Stepwise mutation of an antibody Fv against a replication factor A C-terminal domain-containing protein

The target is a replication factor A C-terminal domain-containing protein from Neocallimastigaceae, possibly a single domain of it: MPITKIRNILSSKQIPNKYRCRVKVVDYMPRKFENFTRPYCTICKKTFDKVKDHEPVCVRCEASGNKIKYAFLFSLLVEDDGKHFLPIIIFEIGKLWKFGTKHYYIDKEKVIGGSKTTLCGNYFDVCIERYKTKQGIRQKVFDTRLI

The starting Fv, with its heavy chain (HC) and light chain (LC) each numbered sequentially: VH: QVQLVQSGAEVKKPGSSVKVSCKASGYNIKYYSMHWVRQAPGQGLEWIGYIFLVFPGPEYNQKFKDKATITADESTNTAYMELSSLRSEDTAVYYCARINMLEGYWGQGTLVTVSS VL: DIQMTQSPSTLSASVGDRVTITCSASSSVVAIHWYQQKPGKAPKLLIYTNSNLASGVPARFSGSGSGTEFTLTISSLQPDDFATYYCHQVGDAPVTFGQGTKVEVK

Backbone model:
């Protein structure tokens, strides 16, 4: 899958579509490390807010225990040329998310400080799907097998 | 050009609420976080929270989670912050700001004065 | 929360002086920004991401540092530079600011 520049993605009218990009991270959300993951109810197939220091219980169906997984849910703002920017959403249930030859962990120093070598200091390849919702055009990461 | 234009100064009585607006131009607020910061008279800068519309819900400084409500409206490209149960110590200039790793653009500020 | 401590709190200086302001973080931070604020005005970005000069900011301003220690330098103070300066870290929540450094006429 060839590399597509963000400029060309932003100008394309082909929605939905899938792209491979080579990018740097400019920013990320949320700012709190613990909020990169959310509990996910496998019955309702939705995330819900965690309660600190409590076992997660689905707010919709009251499922608990092995019915609950954790999902990564966070956003990166990326650029490829210093002029064009693209927000991308990372949603992944029950797995560590990896970039290239290095691991990203839910550890502030690994994501933000590990981004000193992997995210902020170097380009990486990401596969994104651009799609339309009622709230507008969105981009999500899919099947990213880097480098 | 990126501009953030805030609503005008407000004078409020204790116990009331106020909603400050921040209209963005030159970009789409959906794709950038919008932060709120206050500065009490003669004091430093204090972060209230932010909203980033590509992500569920706003995030707050714990100090302000029961005081401030941050929202945004994509269709008008406008962010809002509502302060409830106002007290005299809430008298401050309130700023909206687009802050990320590469930049910090600030609105002109909105003075909220809480007095009897 | 990451505490940001500026030093000094107040600095008396003359036009032409080299001015150095430091910002210390209670734990390692990815990035900080430096701002100038004049009375009645919003903060104006001077330096982003530790050492990058913001657009339209005079070259006499520079930033350096990483980890927990950061420095703003004004190589030759000008009359327009008498103001209050703030740092803040940008990589963690809550976003936290230094208490400010007032640079005033000696």

All structures and changes in binding described here are computer predictions, not laboratory measurements.

We begin with HC p.Ile99Pro + HC p.Leu102Val, which ranks lower than the starting design. In CDR-H3, Ile99 only grazes the target, while Leu102 rests on target Val26 and Phe85. The variant cannot be placed reliably, so we can only suppose that proline distorts the loop or that valine falls short. The start remains the incumbent, our best design so far.

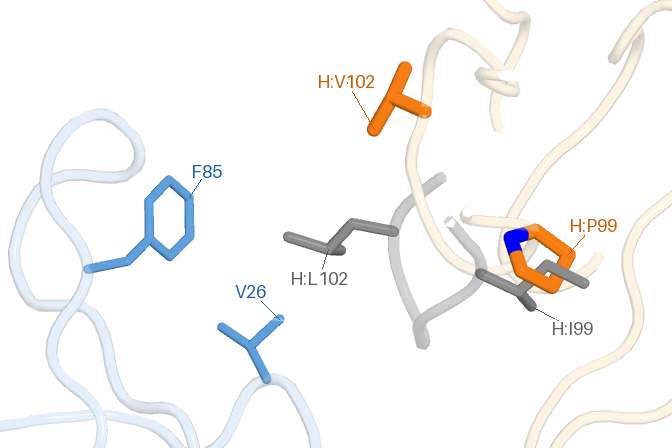
HC p.Leu102Val + HC p.Ile99Pro, laid onto the earlier pose by target Val26 and Phe85, with old side chains gray, new ones orange and target residues blue. Only one of the repeated predictions is pictured each time, with dashes for its possible hydrogen bonds; the text goes by what most predictions agree on, which may be fewer bonds.

Step 2, HC p.Phe52Pro + HC p.Phe55Asn + HC p.Leu102Thr, ranks about level, so the incumbent stays. In CDR-H2, Pro52 keeps target Met29 but loses Ser75, and polar Asn55 gives up the whole patch Phe55 covered: target Met29, Pro30, Leu73, Phe74 and Ser75. Thr102 holds only target Val26. The pose shifts, and new LC contacts with target Lys116 may compensate.

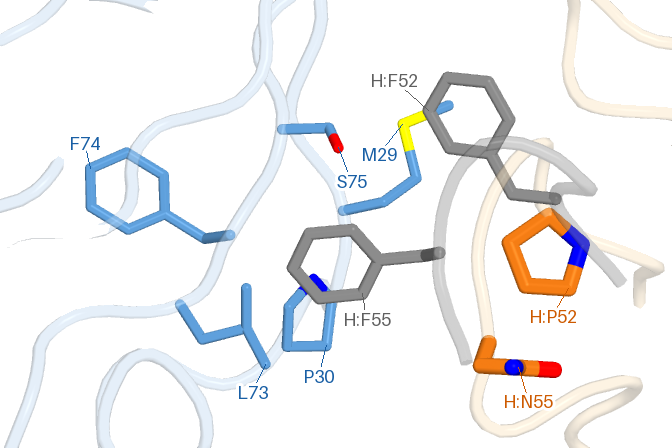
HC p.Phe55Asn + HC p.Phe52Pro, with target Met29, Pro30 and Leu73 to Ser75.

Step 3, HC p.Phe52Asp + HC p.Phe55Met + LC p.Asp92Glu, is disfavored by the calculation. No dependable pose emerges. LC Asp92 was only brushing target Arg31, whereas Phe52 lay against target Met29 and Ser75, so a charge on that uncharged surface is a plausible culprit.

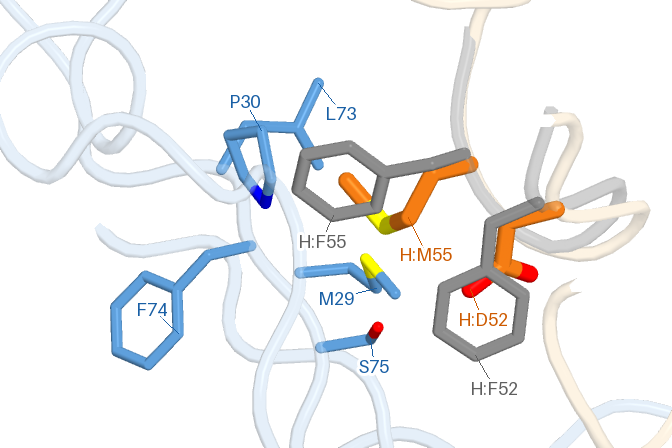
HC p.Phe55Met + HC p.Phe52Asp, with target Met29, Pro30 and Leu73 to Ser75.

Step 4, HC p.Phe55Met + HC p.Asn100Thr + HC p.Met101Leu, brings a predicted gain and becomes the incumbent. Met55 releases target Met29 and Pro30 but stays on the strand from Leu73 to Ser75. Thr100 takes over the contact with target Asp27, and Leu101 adds Tyr28 to the Val26 and Asp27 that methionine touched. HC Val54 also meets target Arg138. We cannot divide the credit, but position 55 evidently can do without a ring.

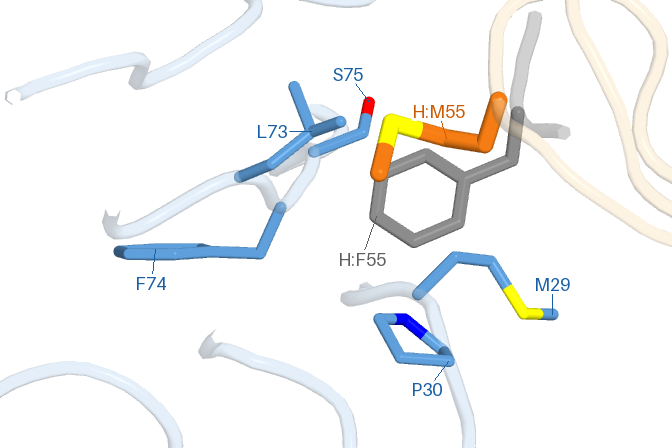
HC p.Phe55Met, with target Met29, Pro30 and Leu73 to Ser75.

Next, HC p.Tyr32Phe + LC p.Gly91Ser is superior by the score, and we carry both forward. Without its hydroxyl, the CDR-H1 ring touches target Phe85 as well as Leu77, a nonpolar pair that should suit phenylalanine. In CDR-L3, Ser91 preserves glycine's backbone hydrogen bond to target Tyr28. HC Leu101 also gains a backbone-to-backbone bond with target Val26.

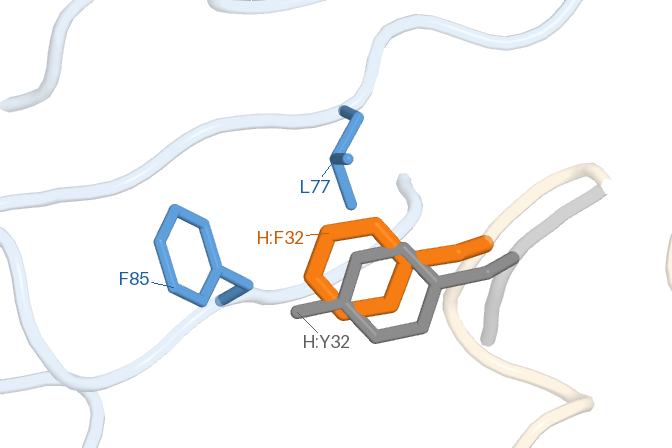
HC p.Tyr32Phe, with target Leu77 and Phe85.

With HC p.Pro56Glu + LC p.Val30Gly, step 6 gives a predicted loss. Pro56 sat against target Arg38 and Leu73, but glutamate merely skims Met29 and forms no salt bridge with the arginine. In CDR-L1, glycine loosens valine's packing on target Ile112 and Gly113. The pose moves, pulling HC Tyr31 off target Pro87 and HC Phe32 off Leu77. Either mutation could be responsible.

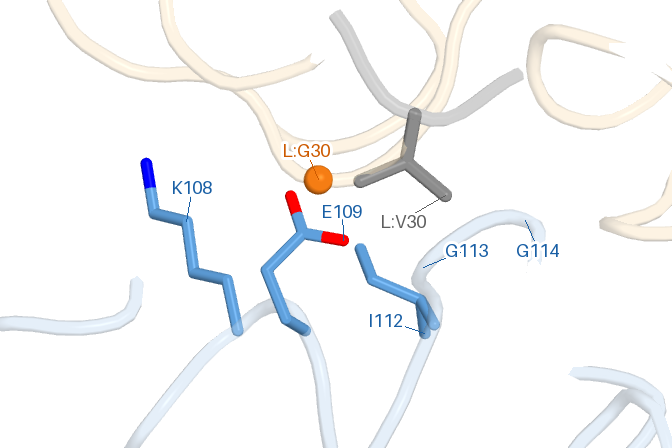
LC p.Val30Gly, with target Lys108, Glu109 and Ile112 to Gly114.

Step 7, HC p.Tyr31Phe + HC p.Leu102Tyr, ranks higher and takes over as incumbent. Phe31 lies on target Leu10 and Pro87 just as tyrosine did, suggesting that the hydroxyl is dispensable there. Tyr102 retains leucine's contact with target Val26 and adds a hydrogen bond to the backbone of Gly121. One hydroxyl thus leaves a greasy site while another finds a partner, though neither is tested alone.

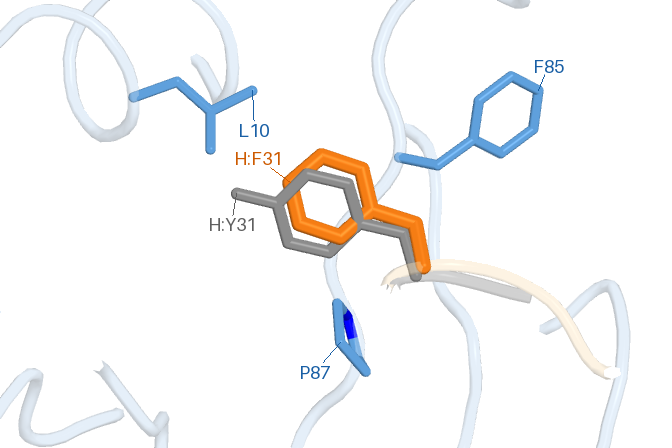
HC p.Tyr31Phe, with target Leu10, Phe85 and Pro87.

In step 8, LC p.Val95Leu leaves the ranking essentially unchanged and is not adopted. Valine has no lasting contact, while the longer leucine reaches from CDR-L3 to target Arg31. LC Val30 also picks up target Lys108. More contact does not automatically improve the prediction.

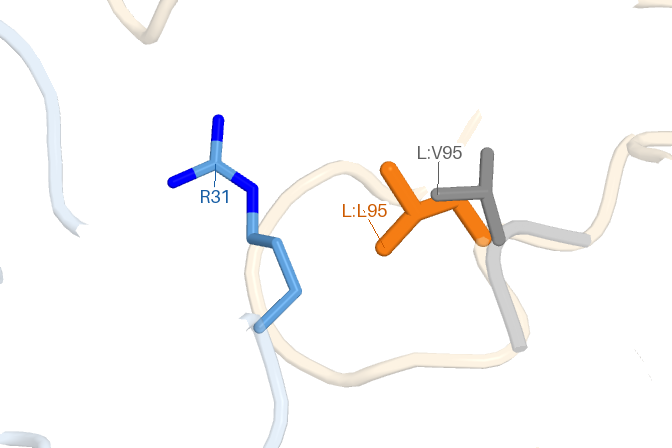
LC p.Val95Leu, with target Arg31.

Step 9 takes LC p.Val30Gly alone, and the calculation favors it, giving a new incumbent. Glycine nearly lets go of target Ile112, but LC Ser28 gains a backbone hydrogen bond to target Lys108, and LC Ala93 reaches Lys32. Meanwhile HC Leu101 loses target Val26 and HC Tyr102 its bond to Gly121. Perhaps a smaller, more flexible residue lets the light chain settle. This also points to HC p.Pro56Glu as the trouble in step 6, although the background has changed.

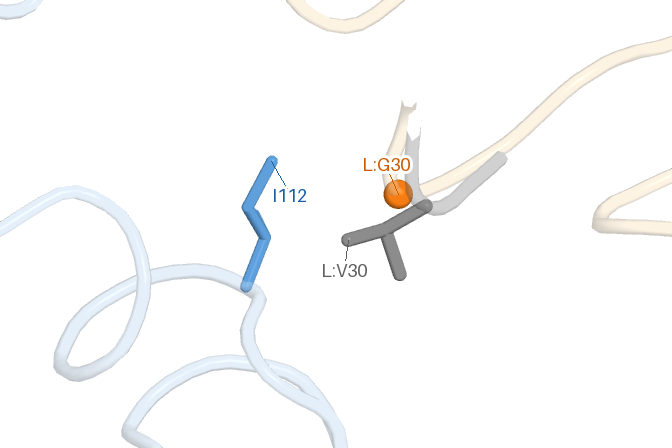
LC p.Val30Gly, with target Ile112.

Step 10, HC p.Phe32Trp, produces a large predicted loss. Tryptophan touches the same target Leu77 and Phe85, yet HC Phe31 comes off target Leu10, and HC Val54 trades target Arg138 for Ile89. The bigger ring probably displaces its neighbors. Since this is a lone mutation, it is our clearest evidence of a size limit.

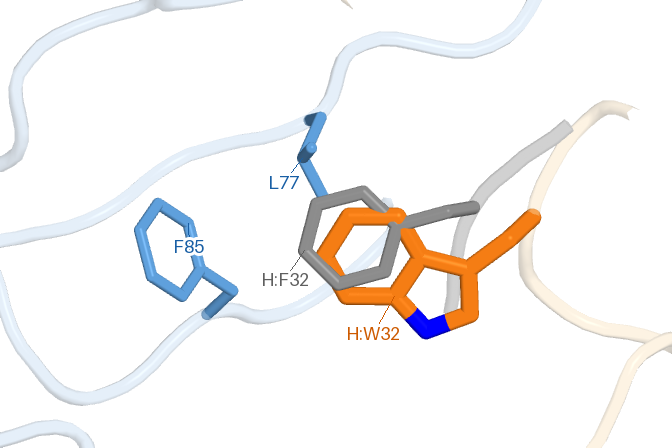
HC p.Phe32Trp, with target Leu77 and Phe85.

HC p.Pro56Ala + HC p.Ile99Pro + LC p.Gly30Ala, step 11, ranks far lower. Of the replaced residues, only Pro56 is well seated, on target Arg38 and Leu73, and the variant has no trustworthy pose to compare. Proline at HC 99 has now accompanied that result twice, hinting that CDR-H3 does not tolerate its backbone restriction.

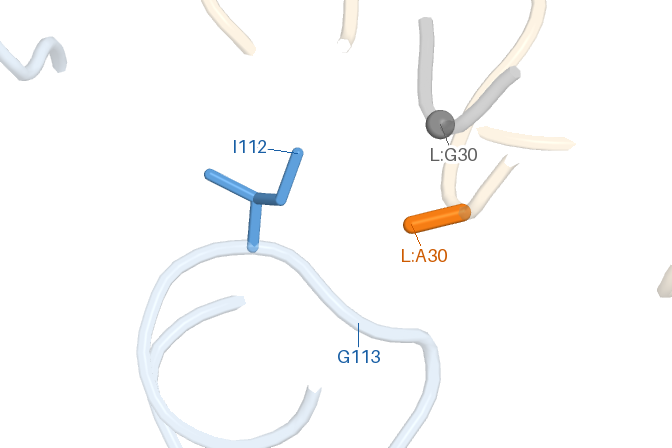
LC p.Gly30Ala, with target Ile112 and Gly113.

Step 12, HC p.Phe52Val + HC p.Pro56Met + LC p.Ser28Asp, is far inferior by the score. Val52 retains target Met29 without Ser75, and Met56 moves to Met29 and Pro30, abandoning Arg38 and Leu73. HC Met55 loses target Leu73 too. LC Asp28 keeps the backbone bond to target Lys108, so the rearranged CDR-H2 seems the likelier cause.

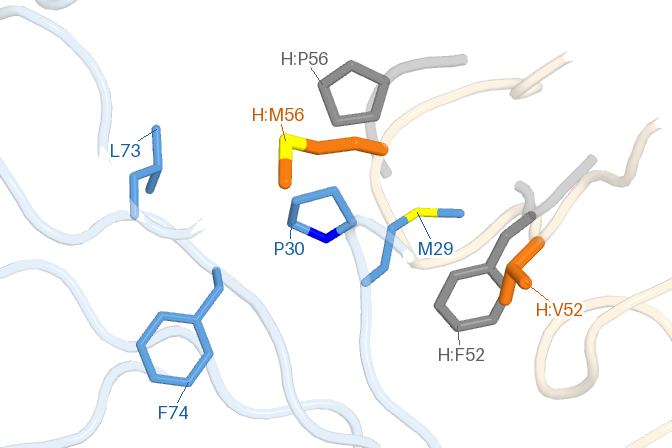
HC p.Pro56Met + HC p.Phe52Val, with the old binder laid onto the new pose by target Met29, Pro30, Leu73 and Phe74.

For step 13, HC p.Tyr50Arg + LC p.Ala93Gly, the calculation is strongly unfavorable. Tyr50, in CDR-H2, lay on target Met29 and Arg31 and hydrogen-bonded to the Arg31 backbone. Arginine makes a salt bridge with target Asp27 and a bond to the Tyr28 backbone, but brings positive charge close to Arg31. Gly93 keeps its backbone bond while shedding alanine's packing on target Arg31 and Lys32. The salt bridge apparently cannot pay for the repulsion and lost packing.

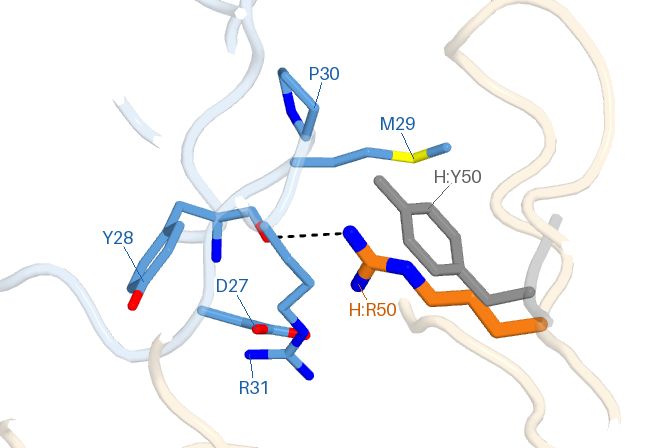
HC p.Tyr50Arg, with target Asp27 to Arg31.

Step 14, HC p.Phe32Ile + HC p.Tyr50Ala + HC p.Pro56Glu, also ranks far below the incumbent. Ile32 still reaches target Leu77 and Phe85. Ala50, however, loses Arg31 and hardly meets Met29, while Glu56 has no stable partner. Vacating two CDR-H2 sites probably outweighs a new hydrogen bond from HC Ser33 to target Asp27.

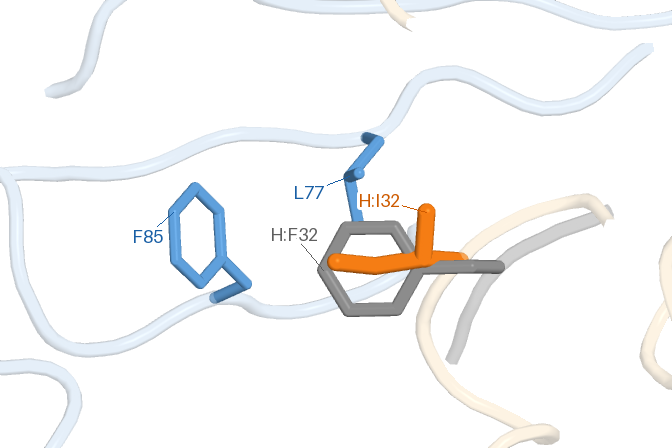
HC p.Phe32Ile, with target Leu77 and Phe85.

Step 15, LC p.Val90Trp + LC p.Ser91Met, shows a predicted loss. Trp90 leans on target Arg31 in place of valine's backbone hydrogen bond. Met91 keeps the bond to target Tyr28 and adds packing on Tyr28 and Ile112. Across the interface, HC Phe52, Pro56 and Thr100 lose target Ser75, Arg38 and Asp27 respectively, suggesting that bulk in CDR-L3 unsettles the heavy chain.

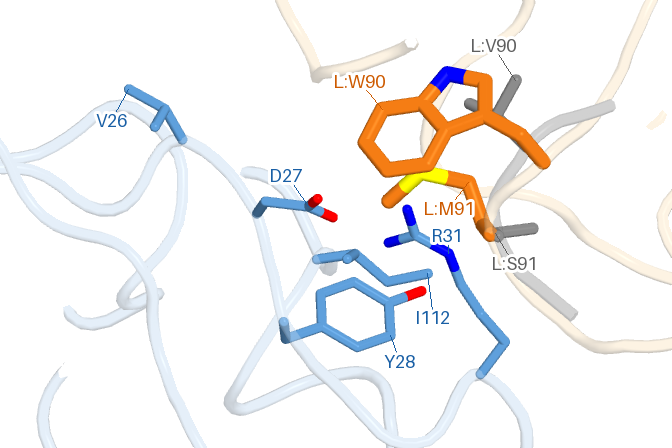
LC p.Ser91Met + LC p.Val90Trp, with target Val26 to Tyr28, Arg31 and Ile112.

Step 16, HC p.Lys30Gln + HC p.Phe52Asp + LC p.Ala93Ser, is inferior by the score. Gln30, like lysine, stays at the fringe near target Pro87 and Ile137. Asp52 keeps target Met29 but drops Ser75. Ser93 shifts its backbone bond from target Arg31 to Lys32, and LC Ser28 loses its bond to Lys108. Aspartate again falls under suspicion, without being isolated.

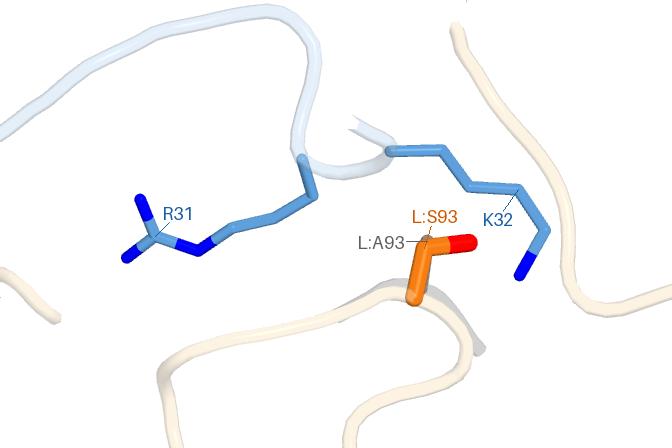
LC p.Ala93Ser, with target Arg31 and Lys32.

Step 17, LC p.Val29Ala + LC p.Val95Leu, is favored by the calculation and becomes the incumbent. Neither residue at 29 has a lasting target contact, Leu95 again reaches target Arg31, and HC Phe31 adds target Phe85. Leucine was neutral in step 8, so the gain may depend on Ala29 or the neighboring Gly30 reshaping CDR-L1. The contacts do not settle it.

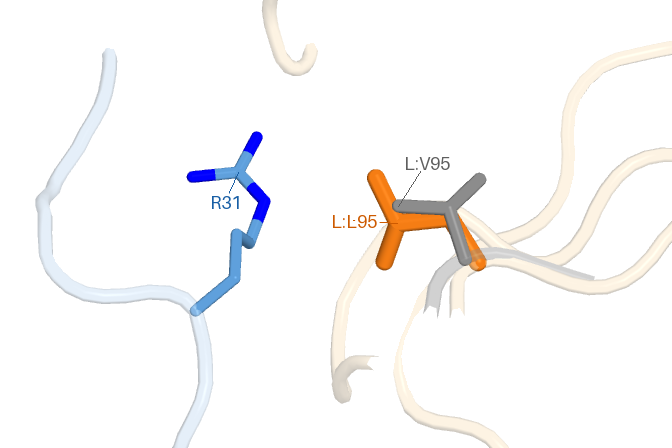
LC p.Val95Leu, with target Arg31.

That design is the best overall, ranking far above the start with a confidently predicted interface. It carries the mutations of steps 4, 5, 7, 9 and 17: VH: QVQLVQSGAEVKKPGSSVKVSCKASGYNIKFFSMHWVRQAPGQGLEWIGYIFLVMPGPEYNQKFKDKATITADESTNTAYMELSSLRSEDTAVYYCARITLYEGYWGQGTLVTVSS VL: DIQMTQSPSTLSASVGDRVTITCSASSSAGAIHWYQQKPGKAPKLLIYTNSNLASGVPARFSGSGSGTEFTLTISSLQPDDFATYYCHQVSDAPLTFGQGTKVEVK

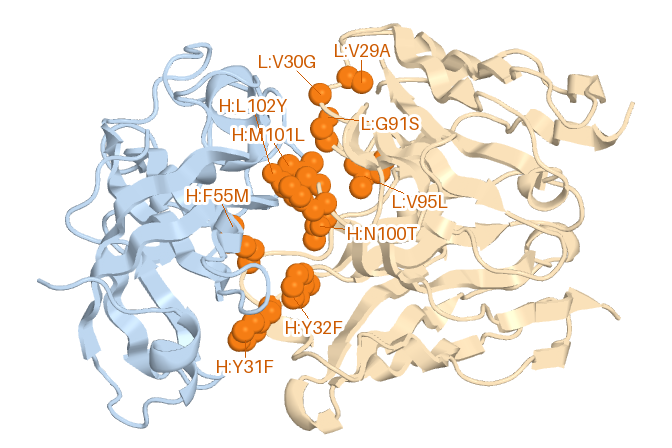
The final complex, with the target pale blue, the binder pale orange and side chains that differ from the start as orange spheres.

So what does this target want? The predictions favor nonpolar side chains of the right size on its hydrophobic surface. Phenylalanines at HC 31 and 32 cover target Leu10, Leu77, Phe85 and Pro87. In CDR-H2, Tyr50 and Phe52 cover target Met29, Met55 lies along Leu73 to Ser75, and Pro56 meets Arg38 and Leu73. HC Thr100, Leu101 and Tyr102 follow the target strand from Val26 to Tyr28.

On the light chain, the predictions favor small residues at 29 and 30, and compact ones at 90, 91 and 93, whose backbones bond to target Tyr28 and Arg31. LC Leu95 rests on target Arg31, and LC Asp92 pairs with target Lys108.

The clearest thing to avoid is tryptophan at HC 32. On the weaker evidence of combined mutations, the predictions also disfavor replacing HC Tyr50 or Pro56, aspartate at HC 52, proline at HC 99, and bulk at LC 90 and 91.